Engineer: How does the starting antibody Fv sit on this Flavobacteriaceae acetyltransferase?

Target: MNATISYKEHYMNLANELVKTYPEFNFENHCYLRIALDNAVGTKWDTKIARPAYKNLTIVQRALVIDYLAHYLSDRDMLLSHNAISLAYRGKLV

Starting design: VH: QVQLVQSGAEVKKPGASVKVSCKASGYTRDLKFANWVRQAPGQGLEWMGNIDVYDGKTNYNEKFKNRVTMTRDTSTSTVYMELSSLRSEDTAVYYCARTYLFRMKYWGQGTLVTVSS VL: DIVMTQSPDSLAVSLGERATINCKSSQSLYSSVLEINMLTWYQQKPGQPPKLLIYWASYRESGVPDRFSGSGSGTDFTLTISSLQAEDVAVYYCQNMLTTPYTFGGGTKVEIK

The predicted pose of the binder on its target:
């Protein structure tokens, strides 16, 4: 019965679906969550948001994370662009 | 600044079809859904359906599902709504609207379709 | 389908006075996933497309004057114009954004008394 699912459940379901959608990246679910979170927060997310993220995001940020994760399922280029941005926030490009 | 520009007004006879276009310009990367909403003269707003512009999947209002086809052309940033088997009650202004973060934020100027015998 | 019922059908308010528009949905518009109420308000002037005013029941869209506010939850929602201006004469619509079809209310015409 999936008539009422929580934010956390949906957020994780989308990340797990992304793992299945892009086997070529060899990413785990937390990779997709990092990508969405960093882009929703505008920096390395855990410098601004206490763990666990899903409890501590603002309402706008929570909506952005869901929107981004759902969007990545059909827009591979957005996913790759957002990953580059996330890695840049973390000092992992150049 | 996102802009949506629709094709011009149309006059059709009952039984014909009409295809309305909606071209997006500006930064539209995060505008995943294009919605179509119509408004008959002096009446309220009626949601007809939407299309995911990235994968082409559609959601149609059941009222129209056998007469409406929504498509997109990613190369021109254009979506289309085609309504077939037109009747006089299909006379309306047809709007496209793009969804940003779970709301229909951006609207086209509207396209008047007149169906008369 | 979720039925959206607006009241009143029309409203005459003096300049500078408060206008209150009600919207009721046949089902809750609360999204357990997003933890927000998926209700949108629009303003429409003659010959123009609808203009988005309020989203998620209570969030004001950018560029919308702060005299416009939305409130309510579940099935009962309100749009308030705290001090009516001449340019606020329009028809106002609420919309279900929780589930397709994304149905609209019947509209409320606001006029200057």
């Amino acid at each position: 019965m999936n008539a009422t699912i929580s934010y956390k459940e949906h957020y994780m379901n989308l990340a797990n679906e992304l793992v299945k959608t892009y086997p070529e990246f060899n990413f785990e679910n937390h990779c997709y969550l990092r990508i969405a979170l960093d882009n929703a927060v505008g920096t390395k997310w855990d410098t601004k948001i206490a763990r666990p993220a899903y409890k501590n995001l603002t309402i706008v940020q929570r909506a952005l994370v869901i929107d981004y994760l759902a969007h990545y399922l059909s827009d591979r280029d957005m996913l790759l662009s957002h990953n580059a941005i996330s890695l840049a926030y973390r000092g992992k490009l150049v | 600044q996102v802009q949506l520009v629709q094709s011009g007004a149309e006059v059709k006879k009952p039984g014909a079809s009409v295809k309305v276009s909606c071209k997006a310009s500006g930064y539209t990367r995060d505008l995943k859904f294009a919605n179509w909403v119509r408004q008959a003269p002096g009446q309220g707003l009626e949601w007809m359906g939407n299309i995911d512009v990235y994968d082409g999947k559609t959601n149609y209002n059941e009222k129209f599902k056998n007469r409406v086809t929504m498509t997109r052309d990613t190369s021109t940033s254009t979506v289309y709504m085609e309504l077939s088997s037109l009747r006089s009650e299909d006379t309306a202004v047809y709007y496209c609207a793009r969804t940003y973060l779970f709301r229909m934020k951006y609207w086209g100027q509207g396209t008047l379709v007149t169906v008369s015998s | 389908d979720i039925v959206m019922t607006q009241s009143p059908d029309s409203l005459a308010v003096s300049l500078g006075e408060r206008a209150t528009i009600n919207c009721k949905s046949s089902q809750s518009l609360y999204s357990s996933v997003l933890e927000i109420n998926m209700l949108t308000w629009y303003q429409q002037k003659p010959g123009q497309p609808p203009k988005l005013l309020i989203y998620w029941a209570s969030y004001r869209e950018s560029g919308v004057p702060d005299r416009f506010s939305g409130s309510g939850s579940g099935t009962d929602f309100t749009l308030t114009i705290s001090s009516l201006q001449a340019e606020d004469v329009a028809v106002y619509y609420c919309q279900n954004m929780l589930t397709t079809p994304y149905t609209f209310g019947g509209g409320t015409k606001v006029e200057i008394k």

Analyst: These structures and binding effects are predictions from modelled interfaces, not measurements. Numbering runs sequentially along each chain. The heavy-chain loops cover a mostly helical target stretch from Ala63 to Met78, while the light-chain loops reach Ile59 through Ile66, plus Ile5 and His10.

Engineer: What about heavy-chain aspartate 30 to glutamate with aspartate 55 to serine?

Analyst: Asp30 grazes target His71 and Met78, and Asp55 rests against Ser74. The calculation favors this mutant, which becomes the current lead. Glu30 hydrogen-bonds to target Tyr68 and packs against it and Met78, probably thanks to its extra reach. Ser55 only brushes Ser74, and heavy-chain Lys32 loses its hydrogen bond there. Neither substitution is isolated.

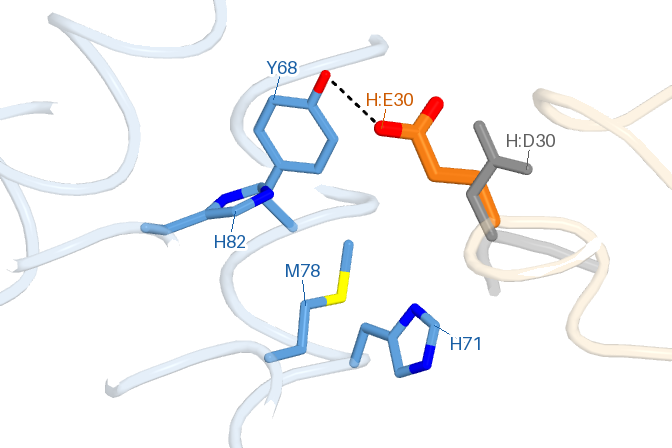
Heavy-chain aspartate 30 (gray) to glutamate (orange), with target Tyr68, His71 and Met78 (blue). In every panel, a dashed line is a polar contact in that particular model; some don't hold up in repeat predictions, and the text doesn't count them.

Engineer: And heavy-chain arginine 29 to lysine with light-chain valine 33 to leucine?

Analyst: Arg29 lies against target Met78, and Val33 against Ile5 and His10. The pair is disfavored. Leu33 keeps both partners, but Lys29 only skims His71 and Met78, perhaps missing arginine's broad, flat end.

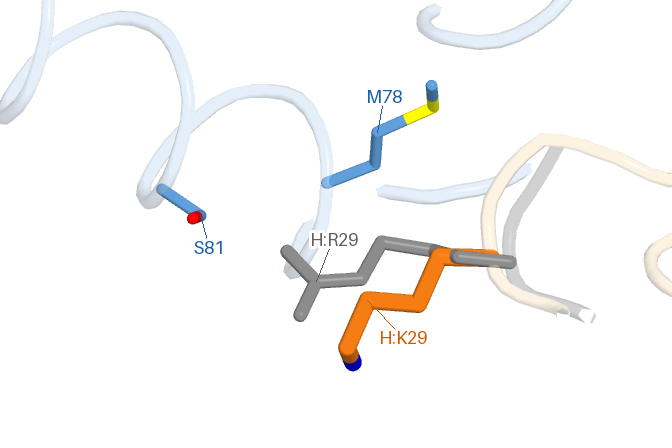
Heavy-chain arginine 29 to lysine, near target Met78 and Ser81.

Engineer: Suppose we change heavy-chain glutamate 30 to asparagine and lysine 32 to arginine?

Analyst: Glu30 holds target Tyr68 and Met78, while Lys32 grazes Ala70 and His71. The calculation disfavors this. Asn30 seems too short for Tyr68, Arg32 adds no contact, and heavy-chain Phe102 comes off target Asp67.

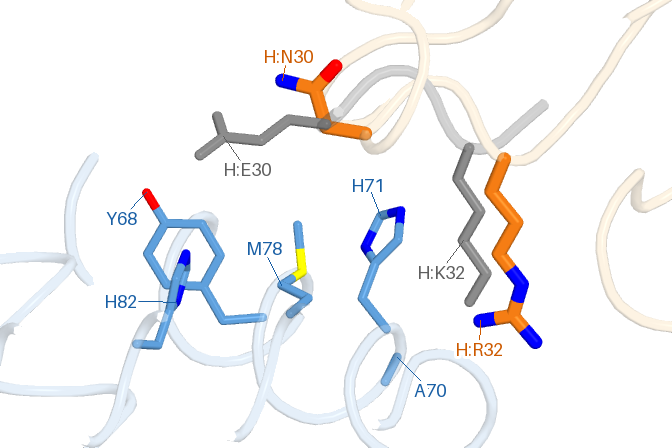
Heavy-chain glutamate 30 to asparagine and lysine 32 to arginine, with target Tyr68, Ala70, His71 and Met78.

Engineer: How about heavy-chain tyrosine 54 to glutamine with light-chain glutamate 35 to tryptophan?

Analyst: Tyr54 covers target His71, Ser74 and Asp75, and Glu35 forms a salt bridge with Arg62. This mutant is disfavored. Gln54 gives up His71, and Trp35 meets Arg62 without a complementary charge. Hydrogen bonds from heavy-chain Glu30 and light-chain Ser32 also disappear, so several losses may contribute.

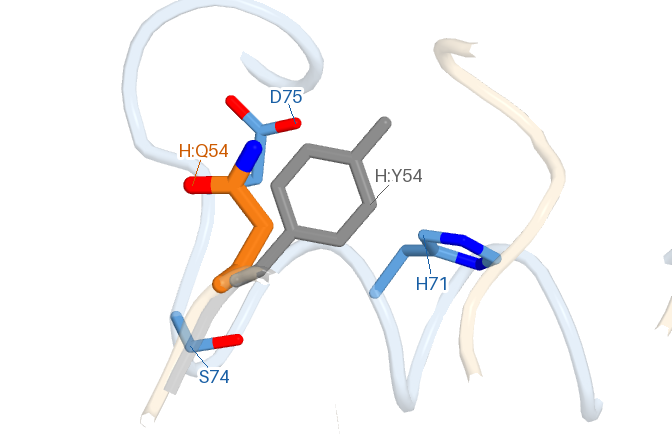
Heavy-chain tyrosine 54 to glutamine, beside target His71, Ser74 and Asp75.

Engineer: What of heavy-chain tyrosine 54 to histidine with light-chain tryptophan 56 to tyrosine?

Analyst: Tyr54 has those same three partners, and Trp56 spans target Ile59, Val60 and Ala63. The calculation strongly disfavors the combination. No reliable binding arrangement emerges, so contacts cannot explain why.

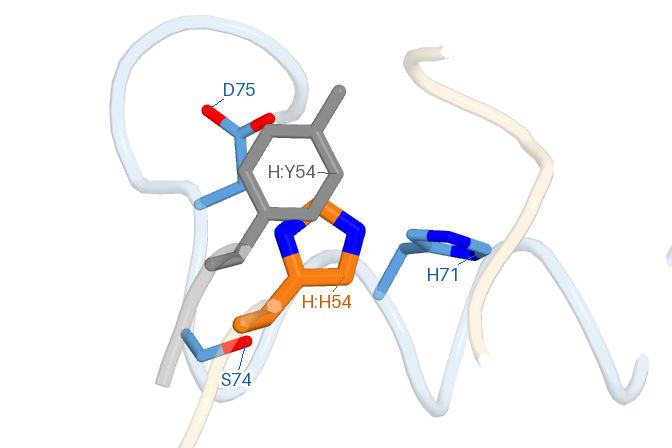
Heavy-chain tyrosine 54 to histidine, with target His71, Ser74 and Asp75.

Engineer: And heavy-chain glutamate 30 to isoleucine plus serine 55 to glutamine?

Analyst: Glu30 bonds to target Tyr68, and Ser55 brushes Ser74. The mutant is disfavored against the current lead. Gln55 settles onto Ser74, but Ile30 loses Tyr68 and heavy-chain Tyr54 loses Asp75. A nonpolar side chain cannot supply Glu30's hydrogen bond, which probably matters.

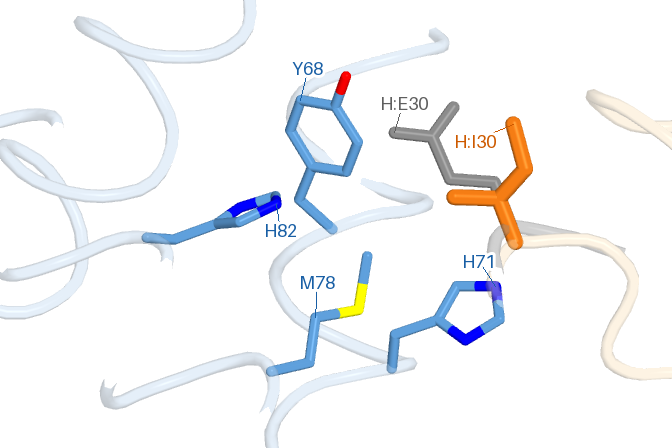
Heavy-chain glutamate 30 to isoleucine, near target Tyr68, His71 and Met78.

Engineer: What happens with heavy-chain serine 55 to tyrosine and phenylalanine 102 to histidine?

Analyst: Ser55 has little contact with target Ser74, whereas Phe102 sits on Ala63 and Asp67. This is heavily disfavored, and the model cannot place the antibody with confidence. Added bulk at 55 or a more polar ring at 102 could be responsible, but that is conjecture.

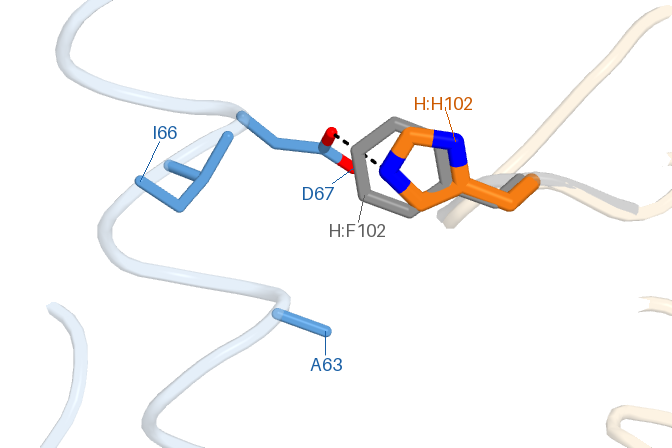
Heavy-chain phenylalanine 102 to histidine, with target Ala63, Ile66 and Asp67.

Engineer: Take light-chain serine 32 to alanine with tyrosine 59 to glutamine.

Analyst: Ser32 hydrogen-bonds to the backbone of target Ile5, and Tyr59 grazes Ile59. The calculation disfavors the pair. Ala32 only skims the target's N-terminal segment, and Gln59 finds no lasting partner, although light-chain Ile36 picks up Ile59. The missing serine hydroxyl is a plausible cost.

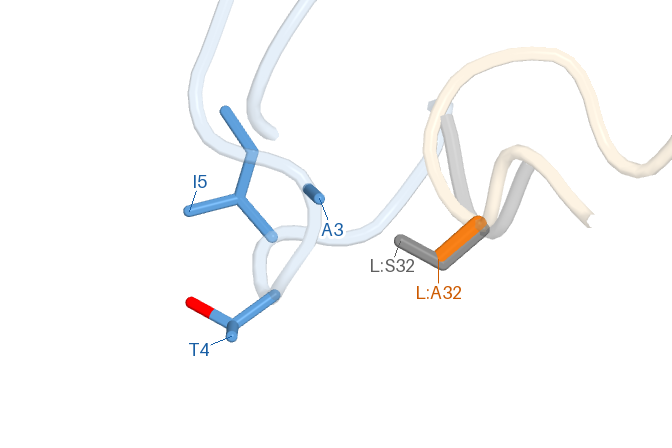
Light-chain serine 32 to alanine, beside target Ala3, Thr4 and Ile5.

Engineer: How do heavy-chain glutamate 30 to valine and light-chain tryptophan 56 to phenylalanine fare?

Analyst: Glu30 engages target Tyr68 and Met78, and Trp56 covers Ile59, Val60 and Ala63. The mutant is disfavored by a wide margin. Val30 loses Tyr68 and Phe56 retains only Ala63, though light-chain Ile36 gains Ile59. The smaller ring probably covers too little of this hydrophobic patch, compounding the lost hydrogen bond.

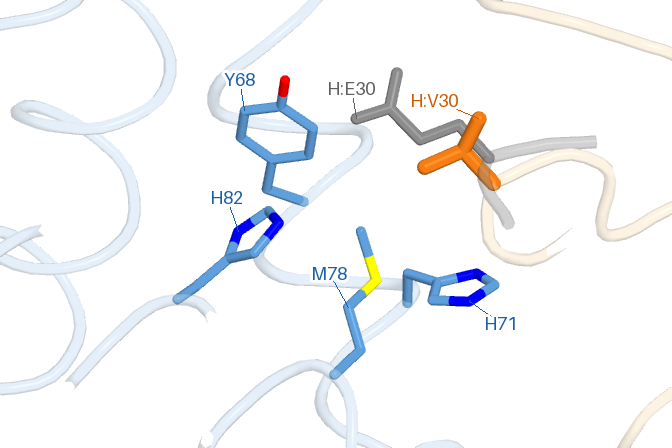
Heavy-chain glutamate 30 to valine, with target Tyr68, His71 and Met78.

Engineer: And heavy-chain tyrosine 54 to tryptophan with light-chain valine 33 to tyrosine?

Analyst: Tyr54 rests on target His71, Ser74 and Asp75, and Val33 on Ile5 and His10. The calculation sharply disfavors this. Trp54 hydrogen-bonds to His71 but leaves Ser74 and Asp75, Tyr33 keeps only His10, and heavy-chain Glu30 loses its bond to Tyr68. The larger rings may shift the fit.

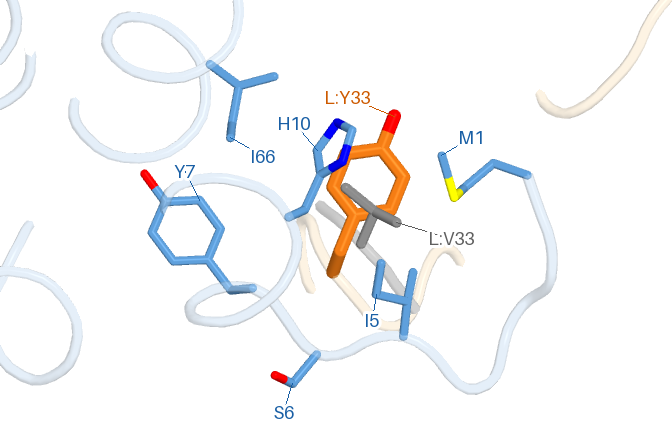
Light-chain valine 33 to tyrosine, among target Ile5, Tyr7, His10 and Ile66.

Engineer: What about heavy-chain phenylalanine 102 to valine with light-chain tyrosine 59 to tryptophan?

Analyst: Phe102 packs against target Ala63 and Asp67, while Tyr59 brushes Ile59. This mutant is disfavored. Trp59 gains packing on Ile59 and Val60, but Val102 makes no consistent contact, suggesting that a gain at the edge cannot offset a central gap.

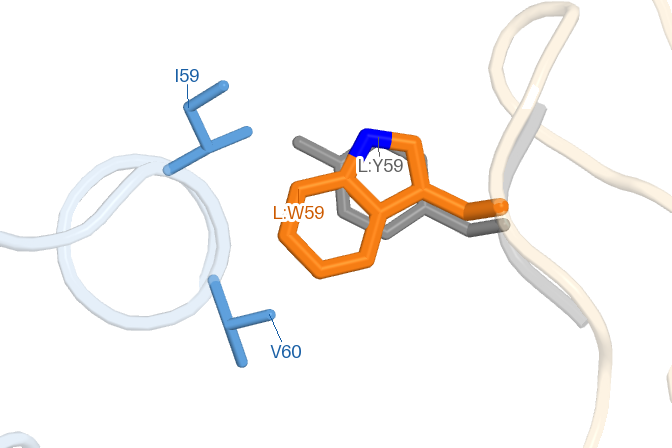
Light-chain tyrosine 59 to tryptophan, beside target Ile59 and Val60.

Engineer: Consider heavy-chain tyrosine 100 to phenylalanine with light-chain serine 32 to glutamate.

Analyst: Tyr100 grazes target Leu64, and Ser32 bonds to the Ile5 backbone. The calculation disfavors the change. Phe100 loses that light touch, and Glu32 lies against Thr4 without the bond. A short hydroxyl side chain appears to suit this backbone better.

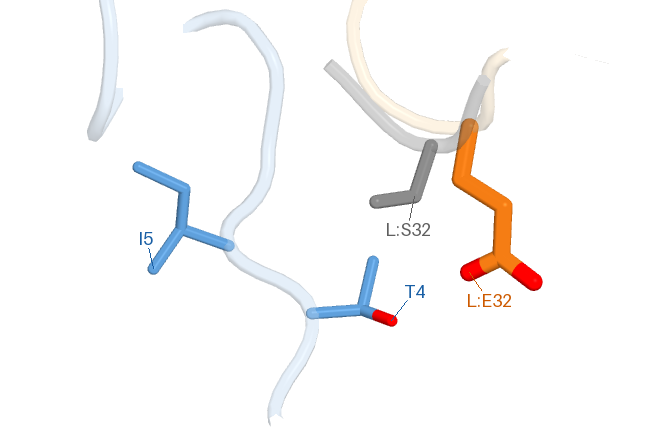
Light-chain serine 32 to glutamate, with target Thr4 and Ile5.

Engineer: And heavy-chain tyrosine 54 to glutamine with light-chain serine 31 to glycine?

Analyst: Tyr54 contacts target His71, Ser74 and Asp75, while Ser31 has no regular partner. The calculation favors this mutant, making it the current lead. Gln54 keeps Ser74 and Asp75. Gly31 also lacks a partner, but light-chain Val33 and Leu34 gain target Tyr7, and Leu34 trades Ile66 for Ala63. Glycine's flexibility may let the loop resettle. Gln54 was disfavored alongside light-chain Trp35, so its own contribution remains uncertain.

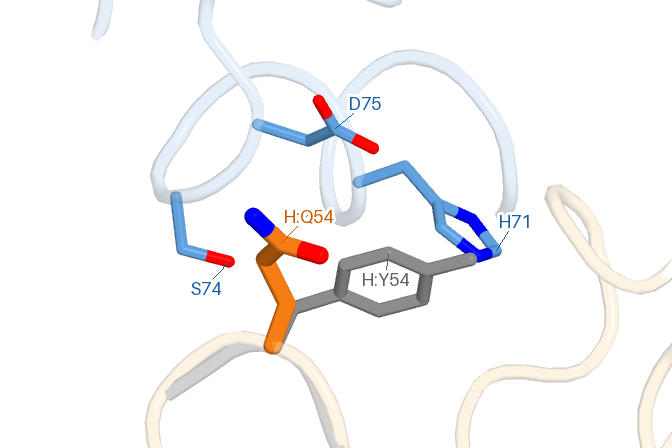
Heavy-chain tyrosine 54 to glutamine, near target His71, Ser74 and Asp75.

Engineer: What about heavy-chain leucine 101 to phenylalanine with phenylalanine 102 to tryptophan?

Analyst: Both touch target Ala63 and Asp67, and Leu101 also touches Leu64. The pair is strongly disfavored. Phe101 adds Val60, while Trp102 packs on Met1, Ile66 and Asp67 and hydrogen-bonds to the Ala63 backbone. These added contacts do not explain the result, though crowding is possible.

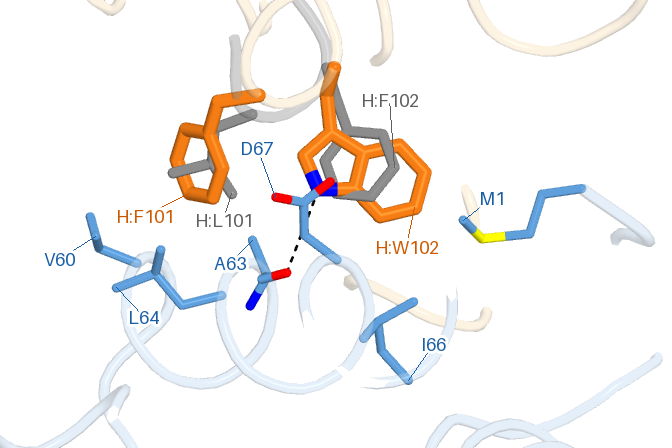
Heavy-chain leucine 101 to phenylalanine and phenylalanine 102 to tryptophan, with target Val60, Ala63, Leu64, Ile66 and Asp67.

Engineer: And heavy-chain tyrosine 100 to phenylalanine with light-chain glutamate 35 to leucine?

Analyst: Tyr100 skims target Leu64, and Glu35 pairs with Arg62. The calculation disfavors this. Phe100 loses contact, and Leu35 merely packs against Arg62. Light-chain Leu34 gains a backbone hydrogen bond to Arg62 and regains Ile66, but these apparently cannot replace the salt bridge.

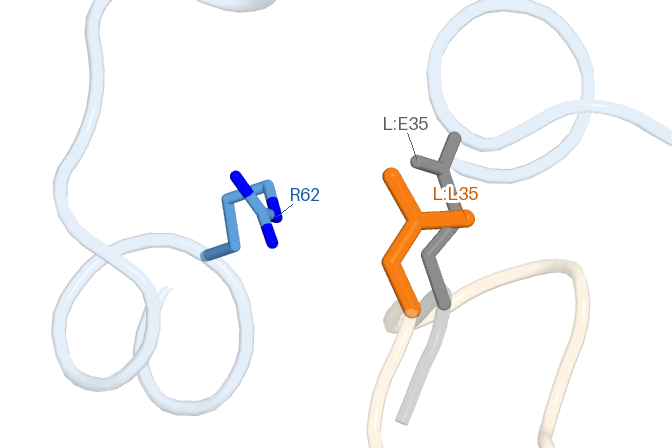
Light-chain glutamate 35 to leucine, beside target Arg62.

Engineer: Which design comes out best?

Analyst: The one carrying heavy-chain Glu30, Gln54 and Ser55 with light-chain Gly31. The calculation favors it over the start, with moderate confidence in its interface.

Final design: VH: QVQLVQSGAEVKKPGASVKVSCKASGYTRELKFANWVRQAPGQGLEWMGNIDVQSGKTNYNEKFKNRVTMTRDTSTSTVYMELSSLRSEDTAVYYCARTYLFRMKYWGQGTLVTVSS VL: DIVMTQSPDSLAVSLGERATINCKSSQSLYGSVLEINMLTWYQQKPGQPPKLLIYWASYRESGVPDRFSGSGSGTDFTLTISSLQAEDVAVYYCQNMLTTPYTFGGGTKVEIK

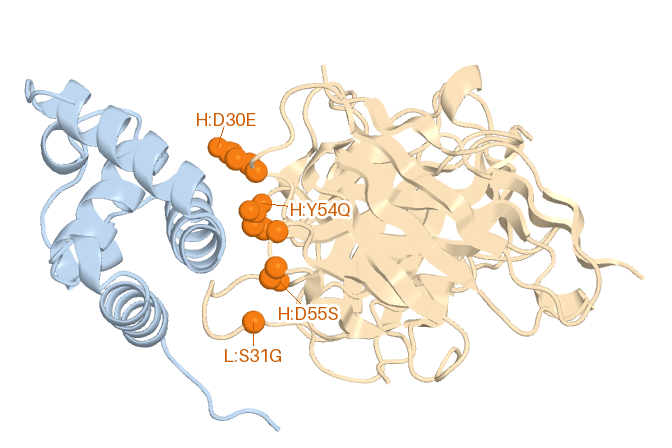
The final complex, with the target pale blue, the binder pale orange and side chains differing from the start as orange spheres.

Engineer: So what does this target want from a binder?

Analyst: The predictions favor a hydrophobic center: heavy-chain Leu101 and Phe102 over target Ala63 and Asp67, and light-chain Trp56 across Ile59, Val60 and Ala63. Around it they favor well-placed polar groups: heavy-chain Glu30 reaching target Tyr68, heavy-chain Arg29 meeting Asp75 and Met78, light-chain Glu35 pairing with Arg62, and light-chain Ser32 bonding to the Ile5 backbone. Light-chain Val33 and Leu34 supply compact packing on target Tyr7, possibly helped by Gly31, and heavy-chain 54 can accommodate glutamine.

Since every mutant pairs substitutions, individual preferences are inferences. Still, the predictions argue against shortening heavy-chain Glu30, removing the light-chain Glu35 charge or Ser32 hydroxyl, shrinking the central aromatics, or enlarging heavy-chain 101 and 102 together.